Client: The target is an HTH arsR-type domain-containing protein from Poribacteria bacterium: MVLFLILCREECCVCELEAITGWEQSRISHQLRLLRLSGLVESRREGKYVIYFVPERIKEDELFRAIYHRAELPSEIVDKIRFVKSLRMRESGETEASRGAMANG

The starting nanobody, numbered sequentially, is: QVQLQESGGGLVQAGGSLRLSCAGSGRSLAGYSMAWFRQAPGKEREFVSSIRSDDNSTVYRDSVKGRFTIARDNAANAVYLQMNSLKPEDTAVYYCAAVNLRTASFYWGQGTQVTVSS

In silico complex, binder last:
């Protein structure tokens, strides 16, 4: 549950999940495998990293939205997510650049 | 292991300035990305600013952009937060944090009180 809730807030690689949770890599990898097999989490490759995320269709599903809004992460975990997110500069990141001037295509 | 100690807090009138320092001991901060968080009484701790370990890129929460500046000084093994144009809403305990994503290491400081009187 914790990894799913983290990934609902922010996509992560395994190293980021290790830093956020303090868990061993093997525990994280095992739970990510289960989440992927259940269809709740997907992955993509970005360079040398595998990025895990919850697909938008899952986050927008009414049942999962109700569960997600009801379930809370510990405040320390939320703080770590915010810190990690800030390091990737995603507010001004590649997604915004690729959307802007390229809208004519 | 890194130990973080904040300093530079105090009482200041609205519109004033303070410079917070976060000194690292036990290990160099050079491999760590650094952040400032703050917590007002009865509220959750909130992100203020960060600076990346590799290229010193910075991020700020919207409410402090243009007023606060985060800076790293590796020679002093410290990170700073220059806070200008302070408002009563900035009153909080300010915490320094460090992370090294390669080693999955996270550390928090003890906090320093900032009080902005109107």

Consultant: Every structure and outcome here is a computed prediction, not a measurement.

Client: Does A35→S/R52→K bind more tightly than the starting design?

Consultant: No, less tightly, by prediction. In CDR1, S35 keeps alanine's contact with target F83. In CDR2, lysine loses arginine's hydrogen bond to the target's L87 backbone, a plausible cost. The start remains the working design.

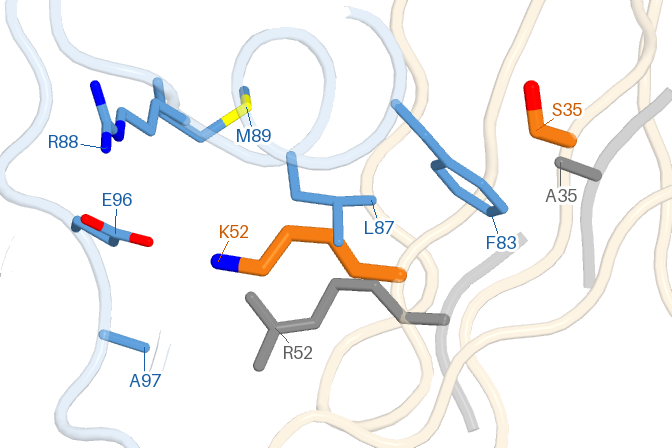
A35→S/R52→K near target F83 and L87, with old side chains gray, new ones orange and target residues blue. Throughout, dashed lines are the polar contacts of just the one model drawn; only those that persist from model to model count as bonds in the text.

Client: Is S50→T/A97→M/A98→I predicted to bind more strongly?

Consultant: No, far more weakly, with no reliable pose. CDR2's S50 had hydrogen-bonded to target S86, and CDR3's A97 lay against target F83, which A98 grazed. Three larger side chains may crowd this patch.

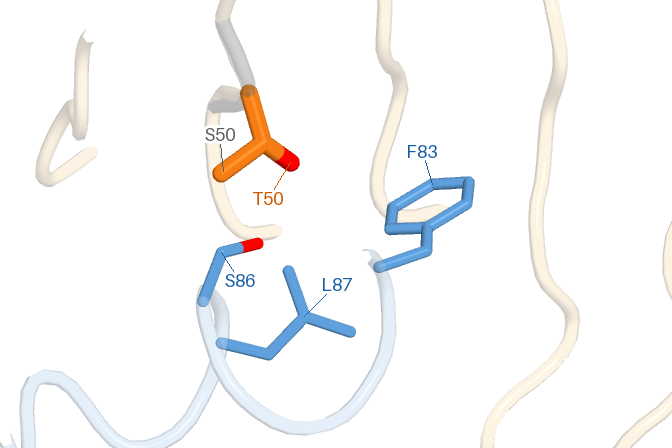
S50→T on the earlier pose, near target F83, S86 and L87.

Client: Does S50→G/L101→P gain or lose affinity?

Consultant: It loses predicted affinity. Glycine lacks the hydroxyl that bonded to target S86. The binder shifts, and CDR3's residue 101 leaves target E16 for E91.

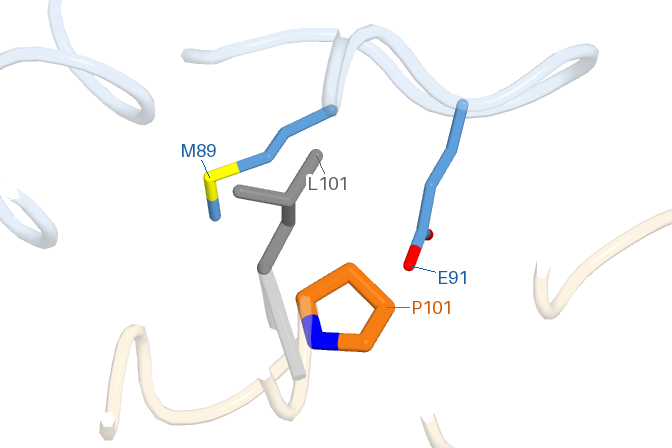
L101→P on the new pose, near target M89 and E91.

Client: Is S33→H/R102→I a poorer binder?

Consultant: No, it is predicted to be better, and becomes the working design. Serine in CDR1 touched only target L87, whereas histidine's ring also reaches F83. In CDR3, isoleucine grazes target C15, replacing an arginine without a steady partner. Either mutation could be responsible.

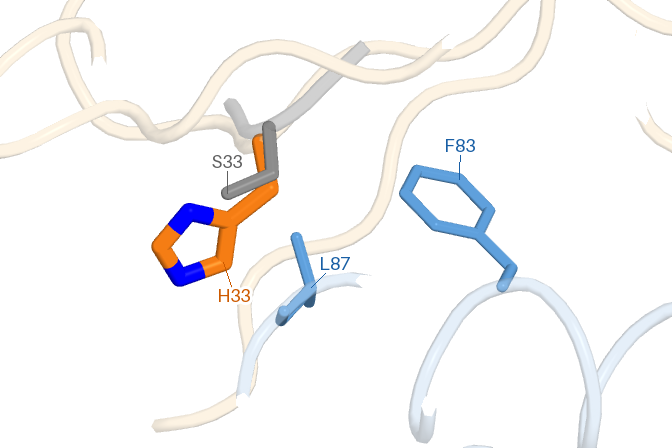
S33→H beside target F83 and L87.

Client: Does L101→F/A104→L/F106→Y bind more tightly than that?

Consultant: No, far less tightly in the model, and its placement is uncertain. These CDR3 residues had rested on the target: L101 on E16, A104 on E18 and A19, and F106 on K80 and F83. The added bulk may not fit.

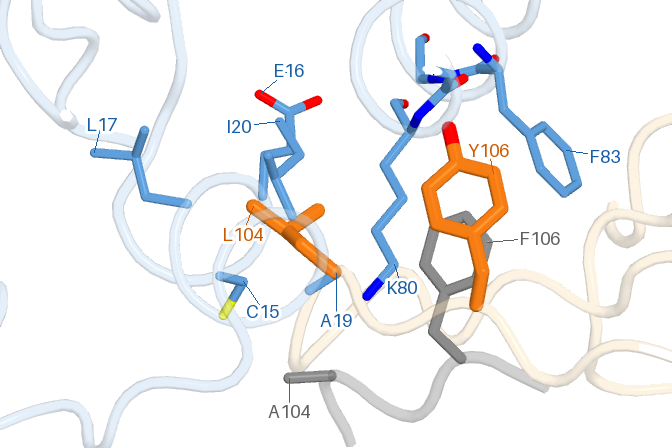
A104→L/F106→Y on the earlier pose, near target A19, K80 and F83.

Client: Is S50→K/R52→N/L101→T predicted to bind more strongly?

Consultant: No, much more weakly, without a dependable pose. It replaces both CDR2 residues that hydrogen-bond to target S86 and L87, and shortens the side chain against target E16. Lysine may also be too long beside target F83.

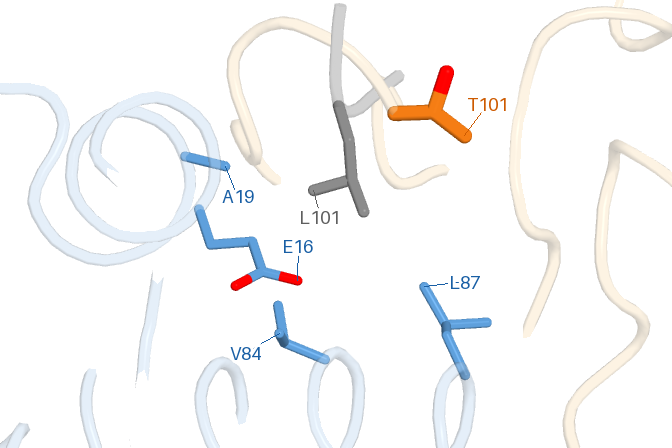
L101→T on the earlier pose, near target E16 and V84.

Client: Does G31→S/V99→T/A104→G gain or lose affinity?

Consultant: It gains predicted affinity, so all three mutations carry forward. In CDR3, G104 trades side-chain packing for a backbone-to-backbone hydrogen bond with target A19, perhaps because glycine can approach closer. T99, shaped like valine, stays against target F83. CDR1's residue 31 has no steady contact either way.

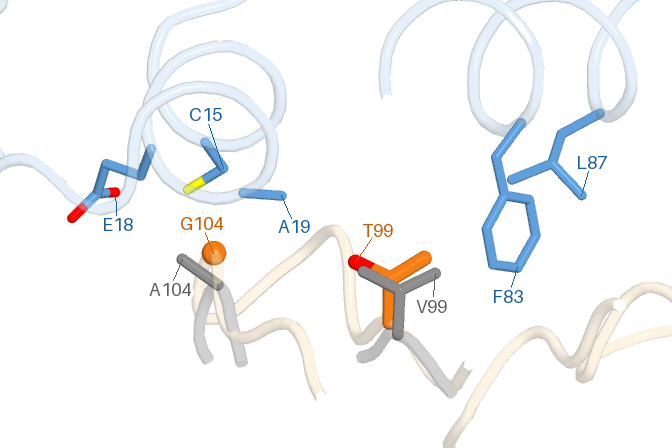
V99→T/A104→G near target A19 and F83.

Client: Is H33→M/G104→P/F106→E a poorer binder?

Consultant: Yes, far poorer by prediction, with no convincing pose. Two rings that met target F83 disappear, one replaced by a charge. Proline also lacks a backbone NH and could distort the loop beside target A19.

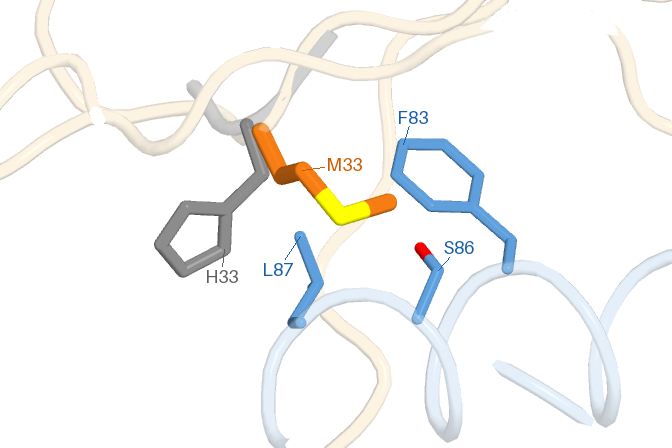
H33→M on the earlier pose, near target F83 and L87.

Client: Does Y32→F/H33→S/I102→D bind more tightly?

Consultant: No, less tightly in the model. CDR1's residue 32 still has no steady partner, S33 keeps contact with target F83 and L87, and D102 gains a hydrogen bond to target Y49. These contacts don't explain the loss.

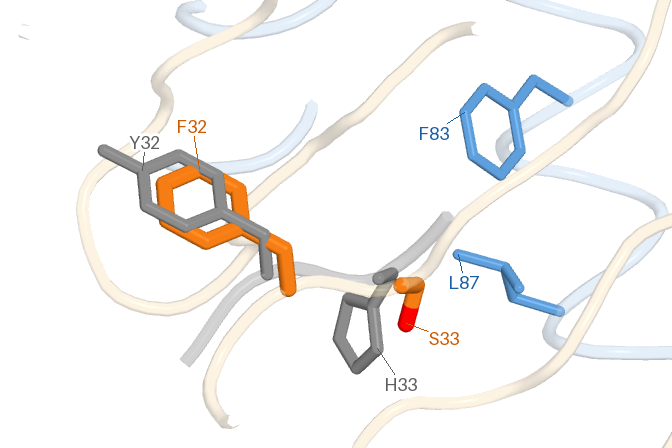
Y32→F/H33→S near target F83 and L87.

Client: Is R52→L/T99→L/S105→W predicted to bind more strongly?

Consultant: No, far more weakly, and no pose is trustworthy. Leucine cannot make R52's hydrogen bond to target L87. In CDR3, L99 and W105 add bulk where smaller residues met target F83 and grazed A19.

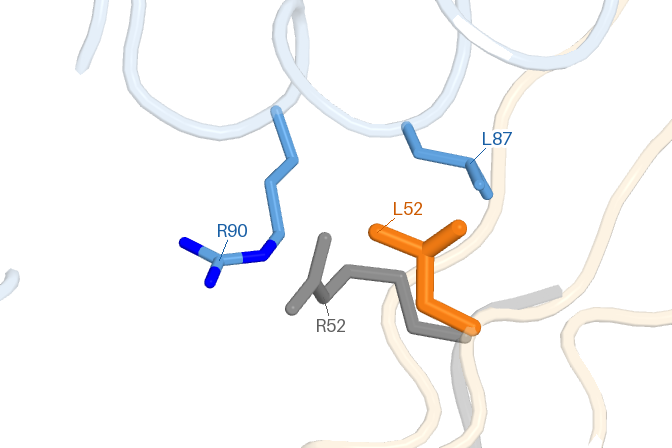
R52→L on the earlier pose, near target L87 and R90.

Client: Does H33→W/A35→I/L101→M gain or lose affinity?

Consultant: It loses a great deal of predicted affinity, with no clear placement. H33 and A35 already touched target F83, so enlarging both may overfill the space. L101 had lain against target E16 and L87.

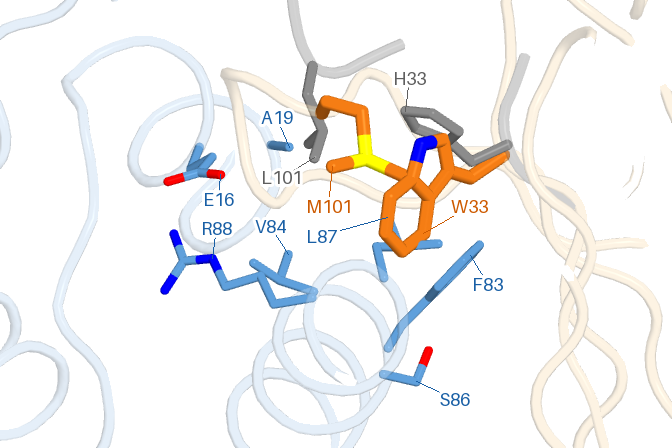
H33→W/L101→M on the earlier pose, near target E16, F83 and L87.

Client: Is A35→R/T103→V a poorer binder?

Consultant: Yes, predicted to be far poorer, with no reliable pose. CDR3's T103 only brushed target E18, so the likelier cause is a long, charged arginine where alanine met target F83.

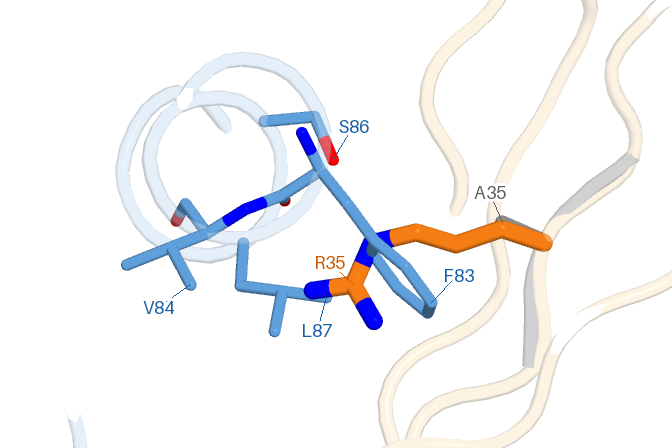
A35→R on the earlier pose, near target F83 and L87.

Client: Does D55→G/F106→M bind more tightly?

Consultant: No, less tightly, by prediction. Glycine removes CDR2's salt bridge to target R90. Methionine keeps target K80 and F83 and adds D79, but the binder shifts. Despite new contacts elsewhere, G104 loses its hydrogen bond to target A19, and framework W108 its bond to target E76.

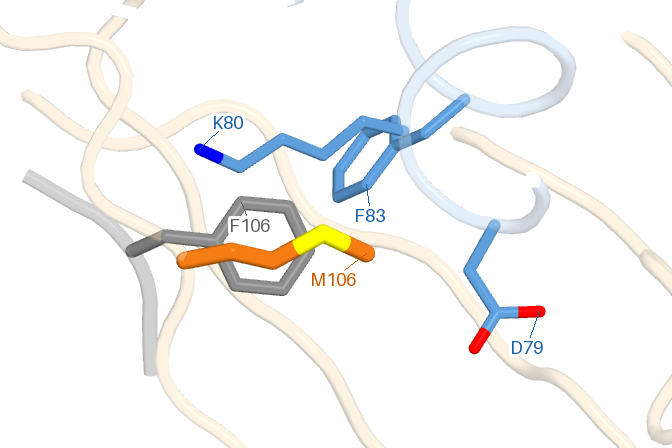
F106→M on the new pose, near target D79, K80 and F83.

Client: Is D55→S/L101→G/G104→M predicted to bind more strongly?

Consultant: No, far more weakly. The salt bridge to target R90 goes, as does L101's packing on target E16 and L87. The pose moves, and M104 rests on target E18 and A19 without glycine's backbone bond.

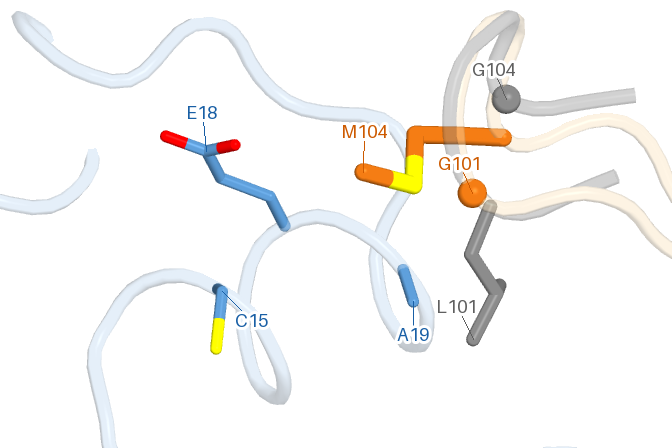
L101→G/G104→M on the new pose, near target C15, E18 and A19.

Client: Does R52→S/T103→V/F106→Y gain or lose affinity?

Consultant: It loses heavily in the prediction, and its pose is uncertain. Serine is probably too short to reach the target's L87 backbone, valine removes a hydroxyl near target E18, and tyrosine adds one near target K80 and F83. Their effects can't be separated.

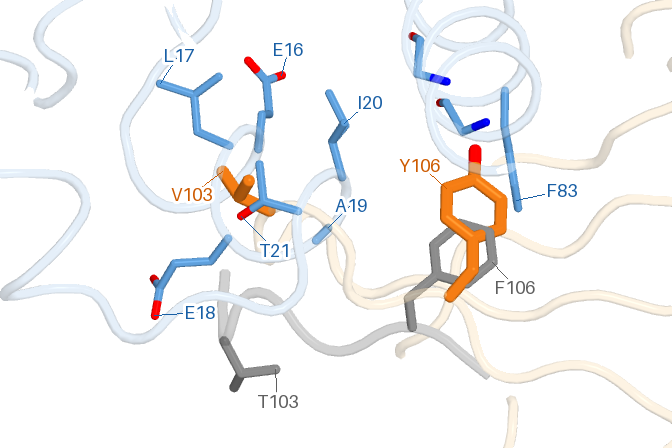
T103→V/F106→Y on the earlier pose, near target E18, K80 and F83.

Client: Is A35→P/L101→F/F106→M a poorer binder?

Consultant: Yes, much poorer in the model, without a dependable pose. Positions 35 and 106 both met target F83: proline may disturb the backbone at one, and methionine removes the ring at the other. F101 is bulkier than the leucine against target E16 and L87.

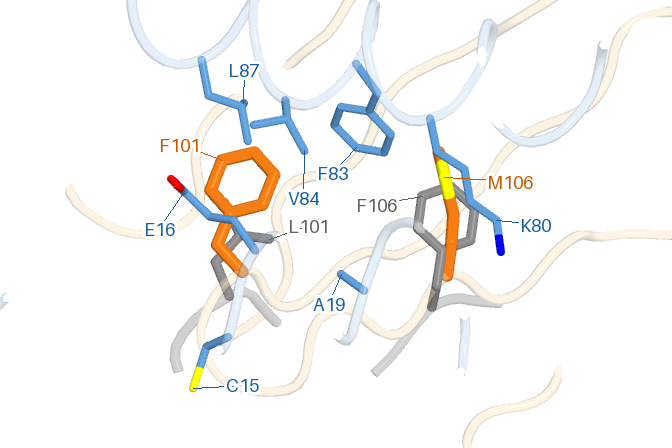
L101→F/F106→M on the earlier pose, near target E16, F83 and L87.

Client: Does S53→N/T103→K/S105→E bind more tightly?

Consultant: Yes, more tightly by prediction, and all three are kept. CDR2's residue 53 still has no steady contact, while K103 and E105 only graze target E18 and A19, like their predecessors. The binder's I102 gains packing on target A103, but the contacts don't clearly explain the improvement.

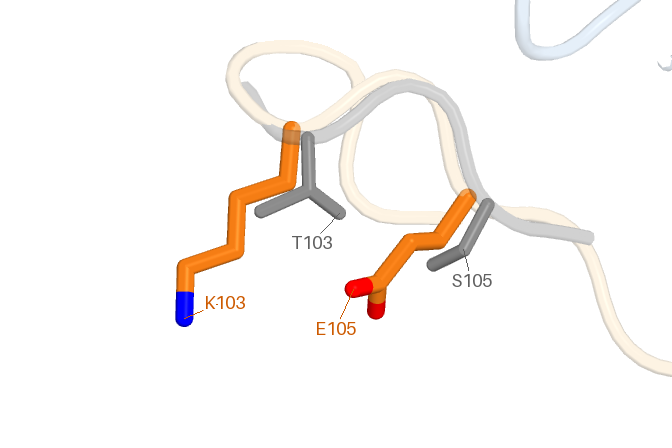
T103→K/S105→E, with no target residue close enough to draw.

Client: Which design is best overall?

Consultant: That one. It carries G31→S/S33→H/S53→N/V99→T/R102→I/T103→K/A104→G/S105→E and is predicted to bind far better than the start, with a confidently modelled interface: QVQLQESGGGLVQAGGSLRLSCAGSGRSLASYHMAWFRQAPGKEREFVSSIRNDDNSTVYRDSVKGRFTIARDNAANAVYLQMNSLKPEDTAVYYCAATNLIKGEFYWGQGTQVTVSS

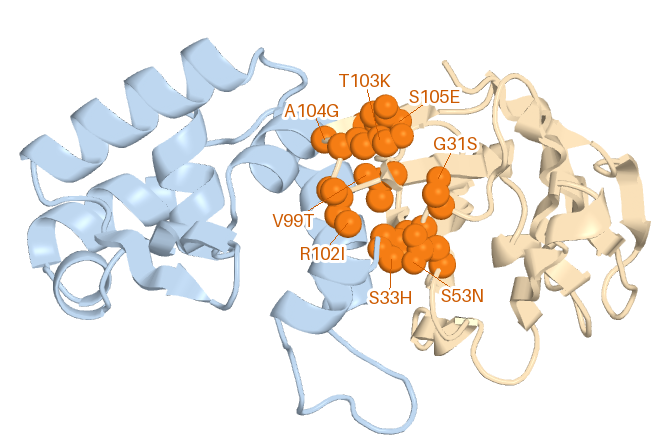
The final complex, with the target pale blue, the binder pale orange and changed side chains as orange spheres.

Client: What does this target want from a binder?

Consultant: The predictions favor a close fit around the target's helical F83. The binder supplies rings at H33, F37 and F106, and compact side chains at A35, S50, A97 and T99. Alongside, L101 lies against target E16, V84 and M102, and I102 against target A103 and G105.

They also favor keeping the polar anchors: binder S50's hydroxyl for target S86, R52 for the target's L87 backbone, W108 for target E76, and salt bridges from R45 to target D79 and from D55 to target R90. Glycine is favored at binder position 104, although its bond to target A19 is not among the final contacts.

They disfavor bulk or charge at the compact positions around target F83, large residues or proline at 104, and replacing binder A35, S50, R52, D55, L101 or F106. Every mutant combines several mutations, so each single-position preference remains an inference.